# Fitting an antibody to a helix-turn-helix regulator

An arginine projects from a helix of our target, a helix-turn-helix transcriptional regulator from Desulfovibrio, and two loops of the starting antibody meet around it. The binder is an Fv, a pair of heavy-chain and light-chain variable domains, each numbered sequentially rather than by an antibody scheme. Every structure and binding effect here is computed, not measured.

Target sequence: MNQTAETARSYTPPAGRKYLFTDDLVRITGIPATTWQKWRSLKKGPPYRKLGRRPAYDPVDVQKWDEAQKIVTE

Starting binder: VH: EVKLEESGGGLVQPGGSMKLSCVASRFTFSDYYMNWVRQSPEKGLEWVAQIASADDDYATHYAESVKGRFTISRDDSKSSVYLQMNNLRAEDTGIYYCTGDDFRNWGQGTLVTVSA VL: DIVMTQAAPSVPVTPGESVSISCRSSKSLLSSFGVSLLYWFLQRPGQSPQLLIYRASNRASGVPDRFSGSGSGTAFTLRISRVEAEDVGVYYCMQDLEQPLTFGAGTKLELK

Modelled complex:
Amino acid sequence: MNQTAETARSYTPPAGRKYLFTDDLVRITGIPATTWQKWRSLKKGPPYRKLGRRPAYDPVDVQKWDEAQKIVTE
Amino acid sequence: EVKLEESGGGLVQPGGSMKLSCVASRFTFSDYYMNWVRQSPEKGLEWVAQIASADDDYATHYAESVKGRFTISRDDSKSSVYLQMNNLRAEDTGIYYCTGDDFRNWGQGTLVTVSA
Amino acid sequence: DIVMTQAAPSVPVTPGESVSISCRSSKSLLSSFGVSLLYWFLQRPGQSPQLLIYRASNRASGVPDRFSGSGSGTAFTLRISRVEAEDVGVYYCMQDLEQPLTFGAGTKLELK
Repeated sequence: MNQTAETARSYTPPAGRKYLFTDDLVRITGIPATTWQKWRSLKKGPPYRKLGRRPAYDPVDVQKWDEAQKIVTE
Repeated sequence: EVKLEESGGGLVQPGGSMKLSCVASRFTFSDYYMNWVRQSPEKGLEWVAQIASADDDYATHYAESVKGRFTISRDDSKSSVYLQMNNLRAEDTGIYYCTGDDFRNWGQGTLVTVSA
Repeated sequence: DIVMTQAAPSVPVTPGESVSISCRSSKSLLSSFGVSLLYWFLQRPGQSPQLLIYRASNRASGVPDRFSGSGSGTAFTLRISRVEAEDVGVYYCMQDLEQPLTFGAGTKLELK
């Protein structure tokens, strides 16, 4: 079973939720909440929406954003 | 230098109420999630509650042992986080610390003693 | 809840020698990005906890390089080389993979 390759880049919400909140992303990526907040303020990072007043991220959008951060080297 | 300072602890009878405060200085307080963590000889270190930043709509989370009895809140204009504790039990006795979500800065703690 | 186990309640050490402190979790602490959400703290007598290591192996600012963390998944080790008198205290591990955040019971470092 190759769990390392499957789990390293998975943006799966916990408990069957559809969207990711900031603390989910912190636990998935190790990137602190203050950085996610800064990126939202600067209009950087993955696209998000508000559910009520709470920022929420579609896992598909986060995955696309993550892939776009790749810098190809030779 | 960064400082966190808890206050409001003391002696209280079971069933009583108490409100703890934690004041931050030299700290971009409003950007951080804040936690209360307590310590007792019997249970060691125990996470109690967390409150998110304004940007995450002040979302709150609680340890099961305190749900319905404790309320965490914050006032960013005063760089303060609070813990309202109601219906206190002997098991709530301990030193209460506040700390941010990176756990780098801790206050000195404030002692809460729940005793008949 | 994730149970954090520090099997040794105390560890004696001679100043100048090295020591390892162990911590195990009841569930893997590895996130899908491969980050181990394990933290180490030192609490010196009469003081609040001090962060030593975050995310299993990263030293916090100001922590001497004689402190190192290792491990992944469910088993973690804090190593202290060349122990000094000021290292005396209780060492706690903590997980931040899931709420509630949970701590080990602590391992007291004692000088012989």

The arginine is target R27, initially salt-bridged to light-chain D96. Light-chain CDR-L1 covers the neighboring target residues I28 to G30 and the loop around Y11. The heavy chain faces target T22, the helix carrying A33, Q37 and R40, and the R53–R54 pair. Each variant is compared with the parent sequence, meaning the best design so far.

## CDR-L1 and the end of the target helix

We begin with S to E at position 31 of the light chain. The serine packs against target I28 and hydrogen-bonds to its backbone. In this model, the substitution appears to leave the binder worse at binding the target. No reliable pose emerges, so we can only infer that a long, charged side chain fits poorly so near the target backbone. The serine stays.

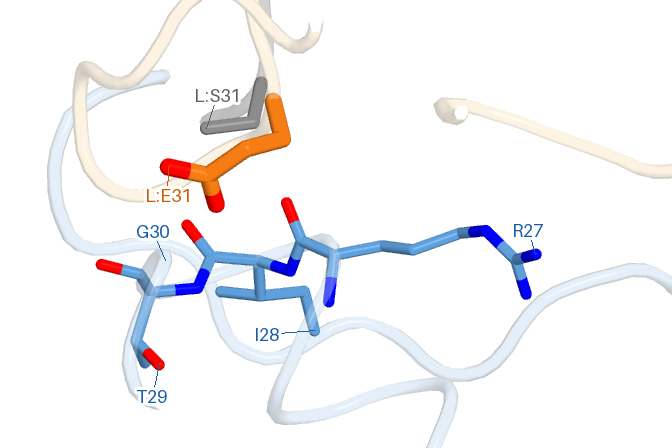
Light-chain S to E at position 31 beside target R27 to G30, with the old side chain gray, the new one orange and target residues blue. Each close-up shows one of several predicted models, with close polar atoms joined by dashes; the description keeps to bonds found in a majority of the models.

Next is F to Q at position 33 of the light chain. The phenylalanine lies against target R9, Y11, I28 and T29, and its backbone hydrogen-bonds to that of A8. Following this substitution, the binder is predicted to bind more tightly. Glutamine keeps contact with Y11 and I28 and adds a hydrogen bond to Y11, while light-chain V35 now touches T29. An amide may suit this partly polar surface because it can both pack and hydrogen-bond. This variant becomes the parent sequence.

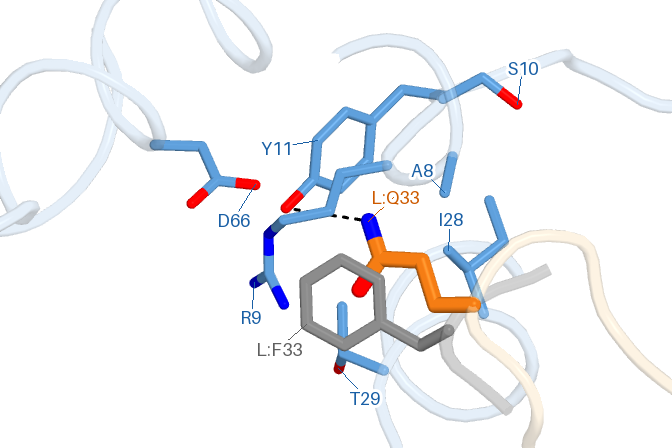
Light-chain F to Q at position 33, with target R9, Y11, I28, T29 and D66.

## CDR-L3 and target R27

Consider Q to L at position 99 of the light chain, where glutamine only grazes target R27. Here the computed call is that binding is sharply down. The model cannot place the complex with confidence, and the old, marginal contact does not explain so large a loss. The parent sequence stands.

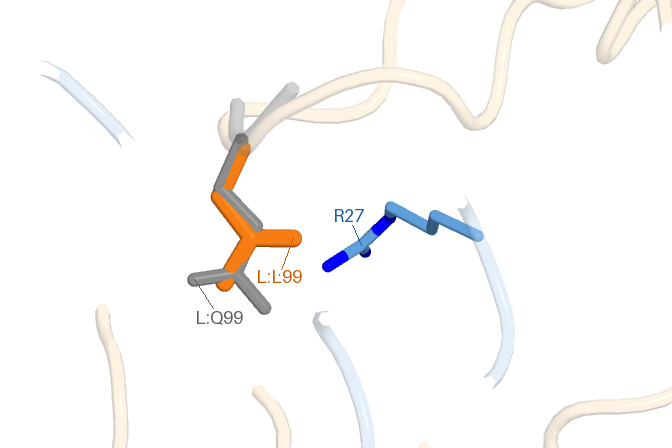
Light-chain Q to L at position 99, with target R27.

Now pair two light-chain substitutions: L to R at position 97 and Q to L at position 99. In the parent sequence, both old residues merely brush target R27. This variant shows improved predicted binding and is carried forward.

L99 packs on R27, plausibly against the hydrocarbon part of its side chain, while R97 lightly touches R27 and I28. Light-chain S31 moves its hydrogen bond from the backbone of target I28 to that of T29. Heavy-chain H61 gains a hydrogen bond to target D23, and heavy-chain D31 loses one to Q37. Since L99 alone fares badly, R97 evidently changes its effect, perhaps by shifting how the antibody sits. R97 is not tested without L99.

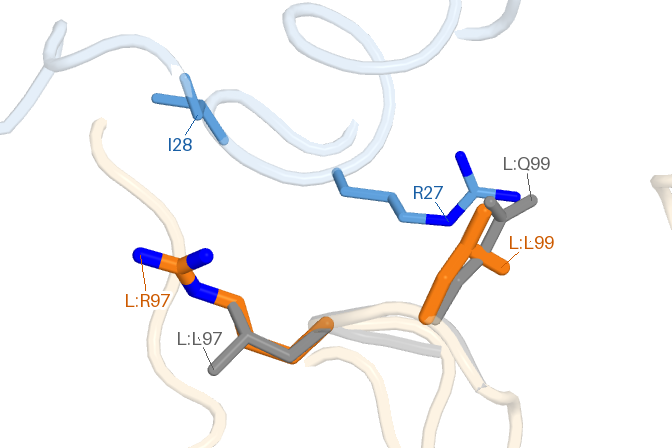
Light-chain L to R at position 97 and Q to L at position 99, with target R27 and I28.

## Across the two chains

The next variant combines heavy-chain D to N at position 57 with light-chain Q to F at position 33, S to N at position 36 and L to P at position 99. D57 packs on target R53 and R54. Q33 now hydrogen-bonds to target Y11 and D66 and touches T29, S36 has no lasting contact, and L99 rests on R27. The variant is predicted to be a much worse binder than the parent sequence, which we keep.

N57 and P99 retain the old packing, and N36 stays clear of the target. F33 recovers its original packing but gives up glutamine's hydrogen bonds. Light-chain S31 returns to target I28, and heavy-chain H61 lets go of D23. The earlier arrangement seems partly restored, but this variant cannot tell us which substitution is responsible.

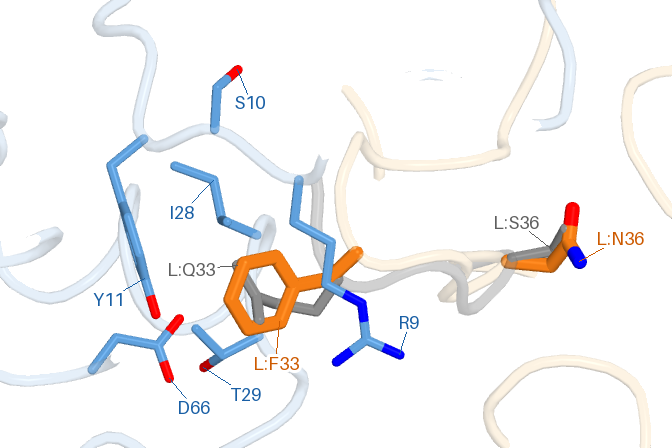
Light-chain Q to F at position 33 and S to N at position 36, with target R9, Y11, I28, T29 and D66.

Take R to Q at position 97 of the light chain, where arginine skims target R27 and I28. In this model, the substitution appears to leave the binder far worse at binding, with no dependable pose. R97 stays. Its faint contacts do not explain its importance, but the pattern is consistent: beside L99, arginine is favored over both leucine and glutamine.

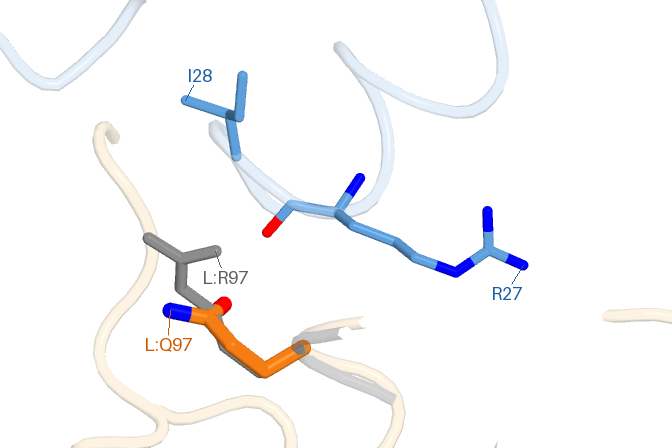
Light-chain R to Q at position 97, with target R27 and I28.

On the heavy chain, we try D to Y at position 55. This CDR-H2 aspartate packs on target Q37 and forms a salt bridge with R40. Following the substitution, the binder is expected to bind less tightly. Tyrosine still touches Q37, but a neutral ring cannot replace the charge pair, which is the likely cost. D55 is retained.

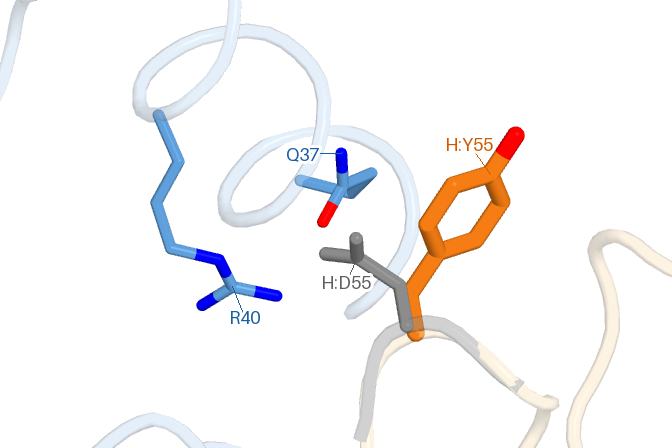
Heavy-chain D to Y at position 55, with target Q37 and R40.

## CDR-L1 from the turn to target Y11

Next comes L to F at position 37 of the light chain. Leucine sits against target R27 and G30, where the helix gives way to a turn. The computed call is that binding is steeply down, and the pose is uncertain. Glycine lets a partner come close to the backbone, so there may be no room for a rigid ring. We keep leucine.

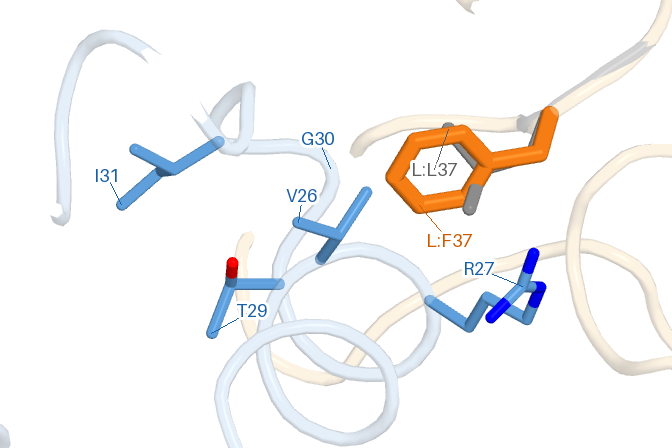
Light-chain L to F at position 37, with target V26, R27, T29, G30 and I31.

Now try S to D at position 32 of the light chain. In the current parent sequence, serine packs on target Y11 and I28 and hydrogen-bonds to Y11 and the I28 backbone. The variant shows greatly reduced predicted binding and is set aside. No trustworthy pose is available, but aspartate plausibly fails because it brings charge into a close contact and lacks serine's hydroxyl donor.

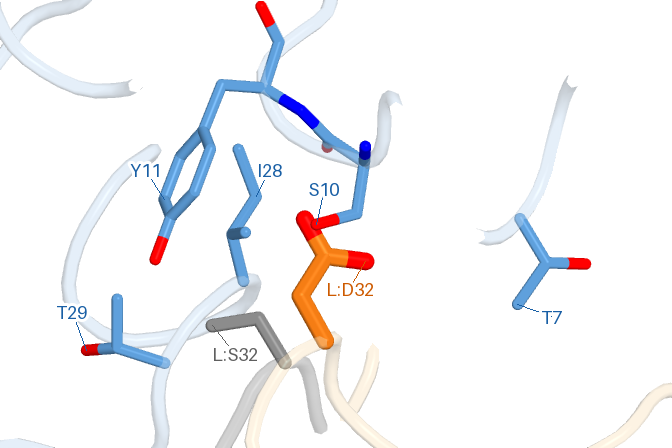
Light-chain S to D at position 32, with target S10, Y11, I28 and T29.

## Light-chain contacts along the target helix

Two light-chain substitutions follow together: S to M at position 31 and L to R at position 99. S31 packs on target T29 and hydrogen-bonds to its backbone, while L99 lies on R27. The variant is predicted to be a far worse binder than the parent sequence, and the model settles on no clear pose. Methionine may crowd the backbone, and arginine may repel R27, but we cannot separate these effects. Neither is kept.

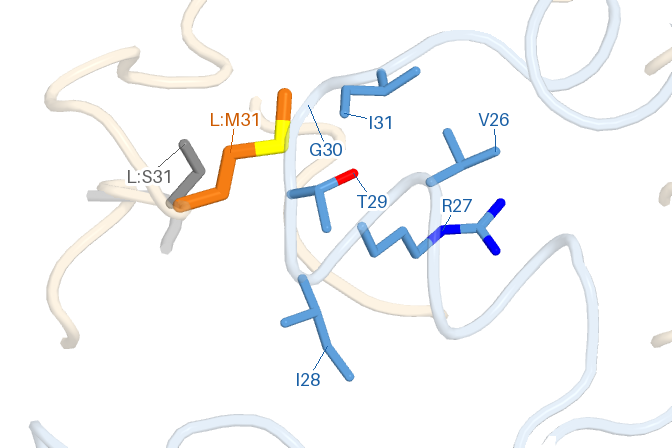
Light-chain S to M at position 31, with target V26 to I31.

Consider L to P at position 99 of the light chain by itself, again replacing the leucine on target R27. In this model, it appears to leave the binder much worse at binding. Proline still packs on R27, yet light-chain Q33 loses its hydrogen bond to target Y11. Proline's constrained backbone may alter the fit beyond its own loop. This substitution could be enough to account for the earlier four-substitution loss, and L99 remains.

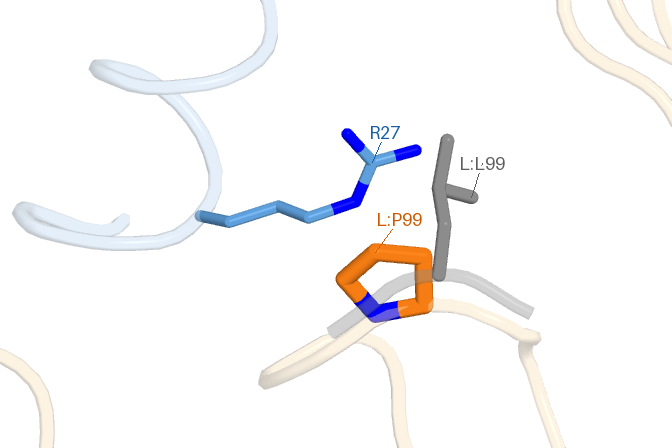
Light-chain L to P at position 99, with target R27.

We return to the light-chain serine that packs and hydrogen-bonds with target Y11 and I28, making S to T at position 32. Following this substitution, the binder is predicted to bind more tightly. Threonine preserves those interactions and adds packing on target R9, along with a hydrogen bond to R9 from its own backbone. Light-chain Q33 also gains contact with target I31. The likely lesson is that a methyl group fills spare room while the hydroxyl keeps its role. This is the new parent sequence.

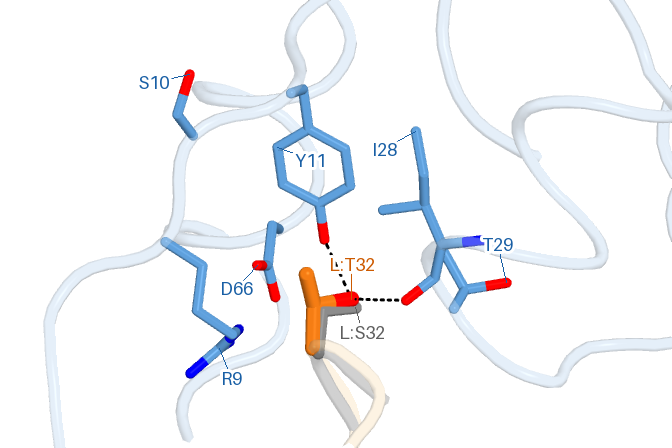
Light-chain S to T at position 32, with target R9, Y11, I28 and T29.

Next is E to L at position 98 of the light chain, where glutamate hardly touches target R27. The computed call is that binding is about flat. Leucine is just as peripheral. Light-chain R97 gains a hydrogen bond to the R27 backbone, while heavy-chain A59 loses contact with target R54. The charge at position 98 seems to contribute little, and the parent sequence keeps E98.

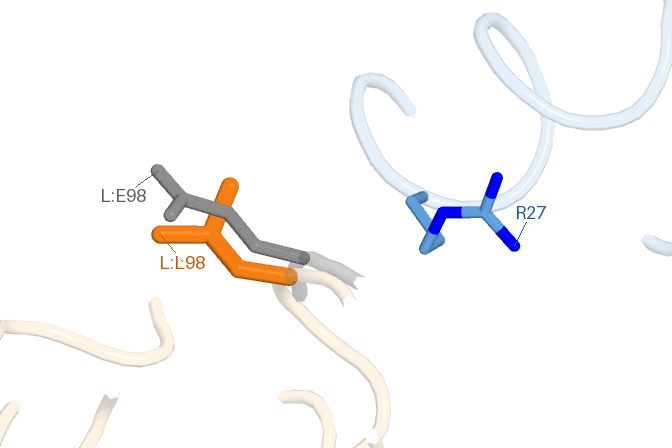
Light-chain E to L at position 98, with target R27.

## The heavy-chain face and its light-chain neighbors

This variant joins heavy-chain A to L at position 52 and D to E at position 101 with light-chain N to T at position 58 and D to S at position 96. A52 and N58 make no persistent target contact. D101 just reaches target A33, and D96 by now only grazes R27. The variant shows improved predicted binding, and all four substitutions go forward.

L52 packs on target D23 and E101 hydrogen-bonds to the A33 backbone, while T58 and S96 remain as uninvolved as their predecessors. Heavy-chain Y32 gains packing on target T34, and heavy-chain Y33 a hydrogen bond to the D23 backbone. Heavy-chain D56 leaves target T22 and R40 and comes near the like charge of D23. The longer side chains at 52 and 101 may close gaps, although no substitution can be credited individually.

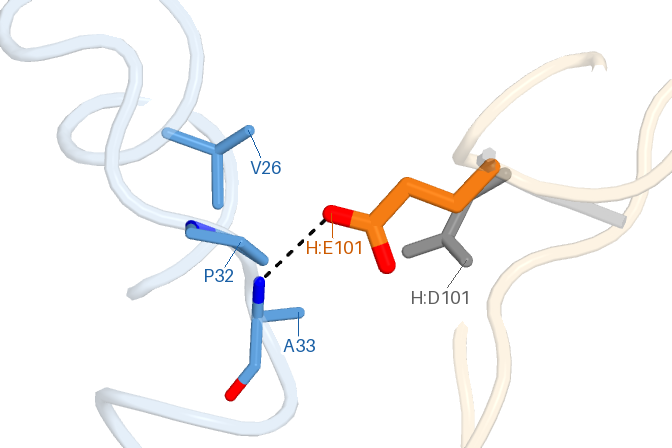
Heavy-chain D to E at position 101, with target V26, P32 and A33.

Now take S to F at position 31 of the light chain, replacing the serine that touches target T29 and hydrogen-bonds to its backbone. The variant is predicted to be a much worse binder than the parent sequence, with no convincing pose. Together with the glutamate and methionine variants, this suggests that the position needs a small side chain able to donate a hydrogen bond. S31 stays.

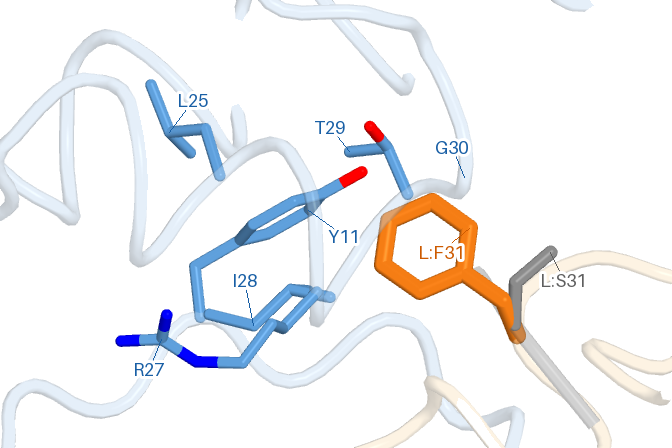
Light-chain S to F at position 31, with target Y11 and R27 to G30.

Another variant combines heavy-chain D to E at position 31, Y to K at position 32 and D to P at position 56 with light-chain S to P at position 96. The D31 backbone hydrogen-bonds to target Q37, and Y32 packs on T34. D56, though near target D23, forms a salt bridge and a hydrogen bond with R54, while S96 brushes R27. In this model, the combination appears to leave the binder far worse at binding, and it is dropped.

E31 only skims target T34, K32 has no stable contact, P56 barely reaches R54 and P55, and P96 remains marginal at R27. Heavy-chain Y33 also loses its bond to target D23, and heavy-chain D57 its packing on R53. The broad loss of heavy-chain contacts probably matters, but the blame cannot be divided.

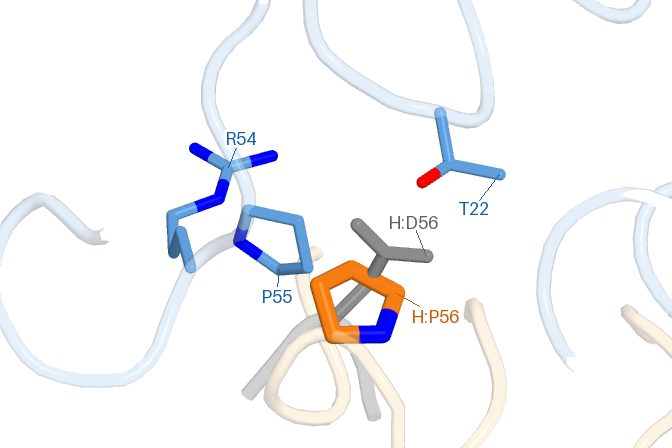
Heavy-chain D to P at position 56, with target T22, R54 and P55.

## What the target asks of a binder

The best design carries heavy-chain L52 and E101 with light-chain T32, Q33, T58, S96, R97 and L99. Its modelled interface is confident, and it is predicted to bind far better than the starting antibody.

Final binder: VH: EVKLEESGGGLVQPGGSMKLSCVASRFTFSDYYMNWVRQSPEKGLEWVAQILSADDDYATHYAESVKGRFTISRDDSKSSVYLQMNNLRAEDTGIYYCTGEDFRNWGQGTLVTVSA VL: DIVMTQAAPSVPVTPGESVSISCRSSKSLLSTQGVSLLYWFLQRPGQSPQLLIYRASTRASGVPDRFSGSGSGTAFTLRISRVEAEDVGVYYCMQSRELPLTFGAGTKLELK

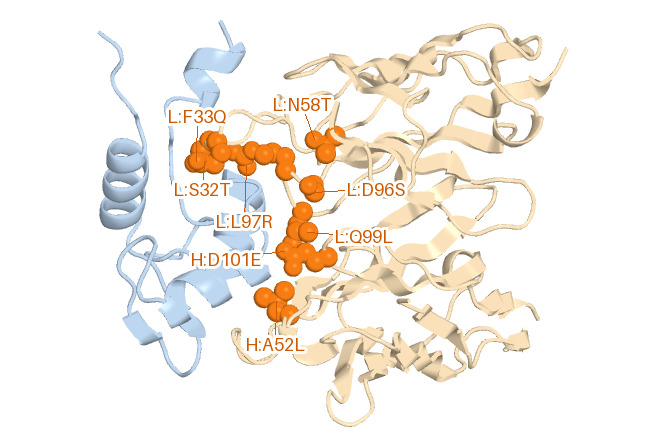
The final complex, with the target pale blue, the binder pale orange and side chains that differ from the start shown as orange spheres.

On the light chain, the predictions favor a close, uncharged, polar fit against target Y11 and I28 to T29: a small serine at 31, threonine at 32 and glutamine at 33. Leucine suits position 37 over target G30, whose backbone also accepts a hydrogen bond from light-chain R55. At target R27, they favor leucine at 99 provided arginine occupies 97, while 98 accepts either glutamate or leucine.

On the heavy chain, they favor aspartate at 55 opposite target R40. Support for L52 against target D23, E101 at the A33 backbone, Y32 on T34 and D56 at R54 comes only from combined substitutions. The predictions argue against removing the heavy-chain charge at 55 and, on the light chain, against bulk at 31 or 37, negative charge at 31 or 32, proline at 99, and L99 without R97.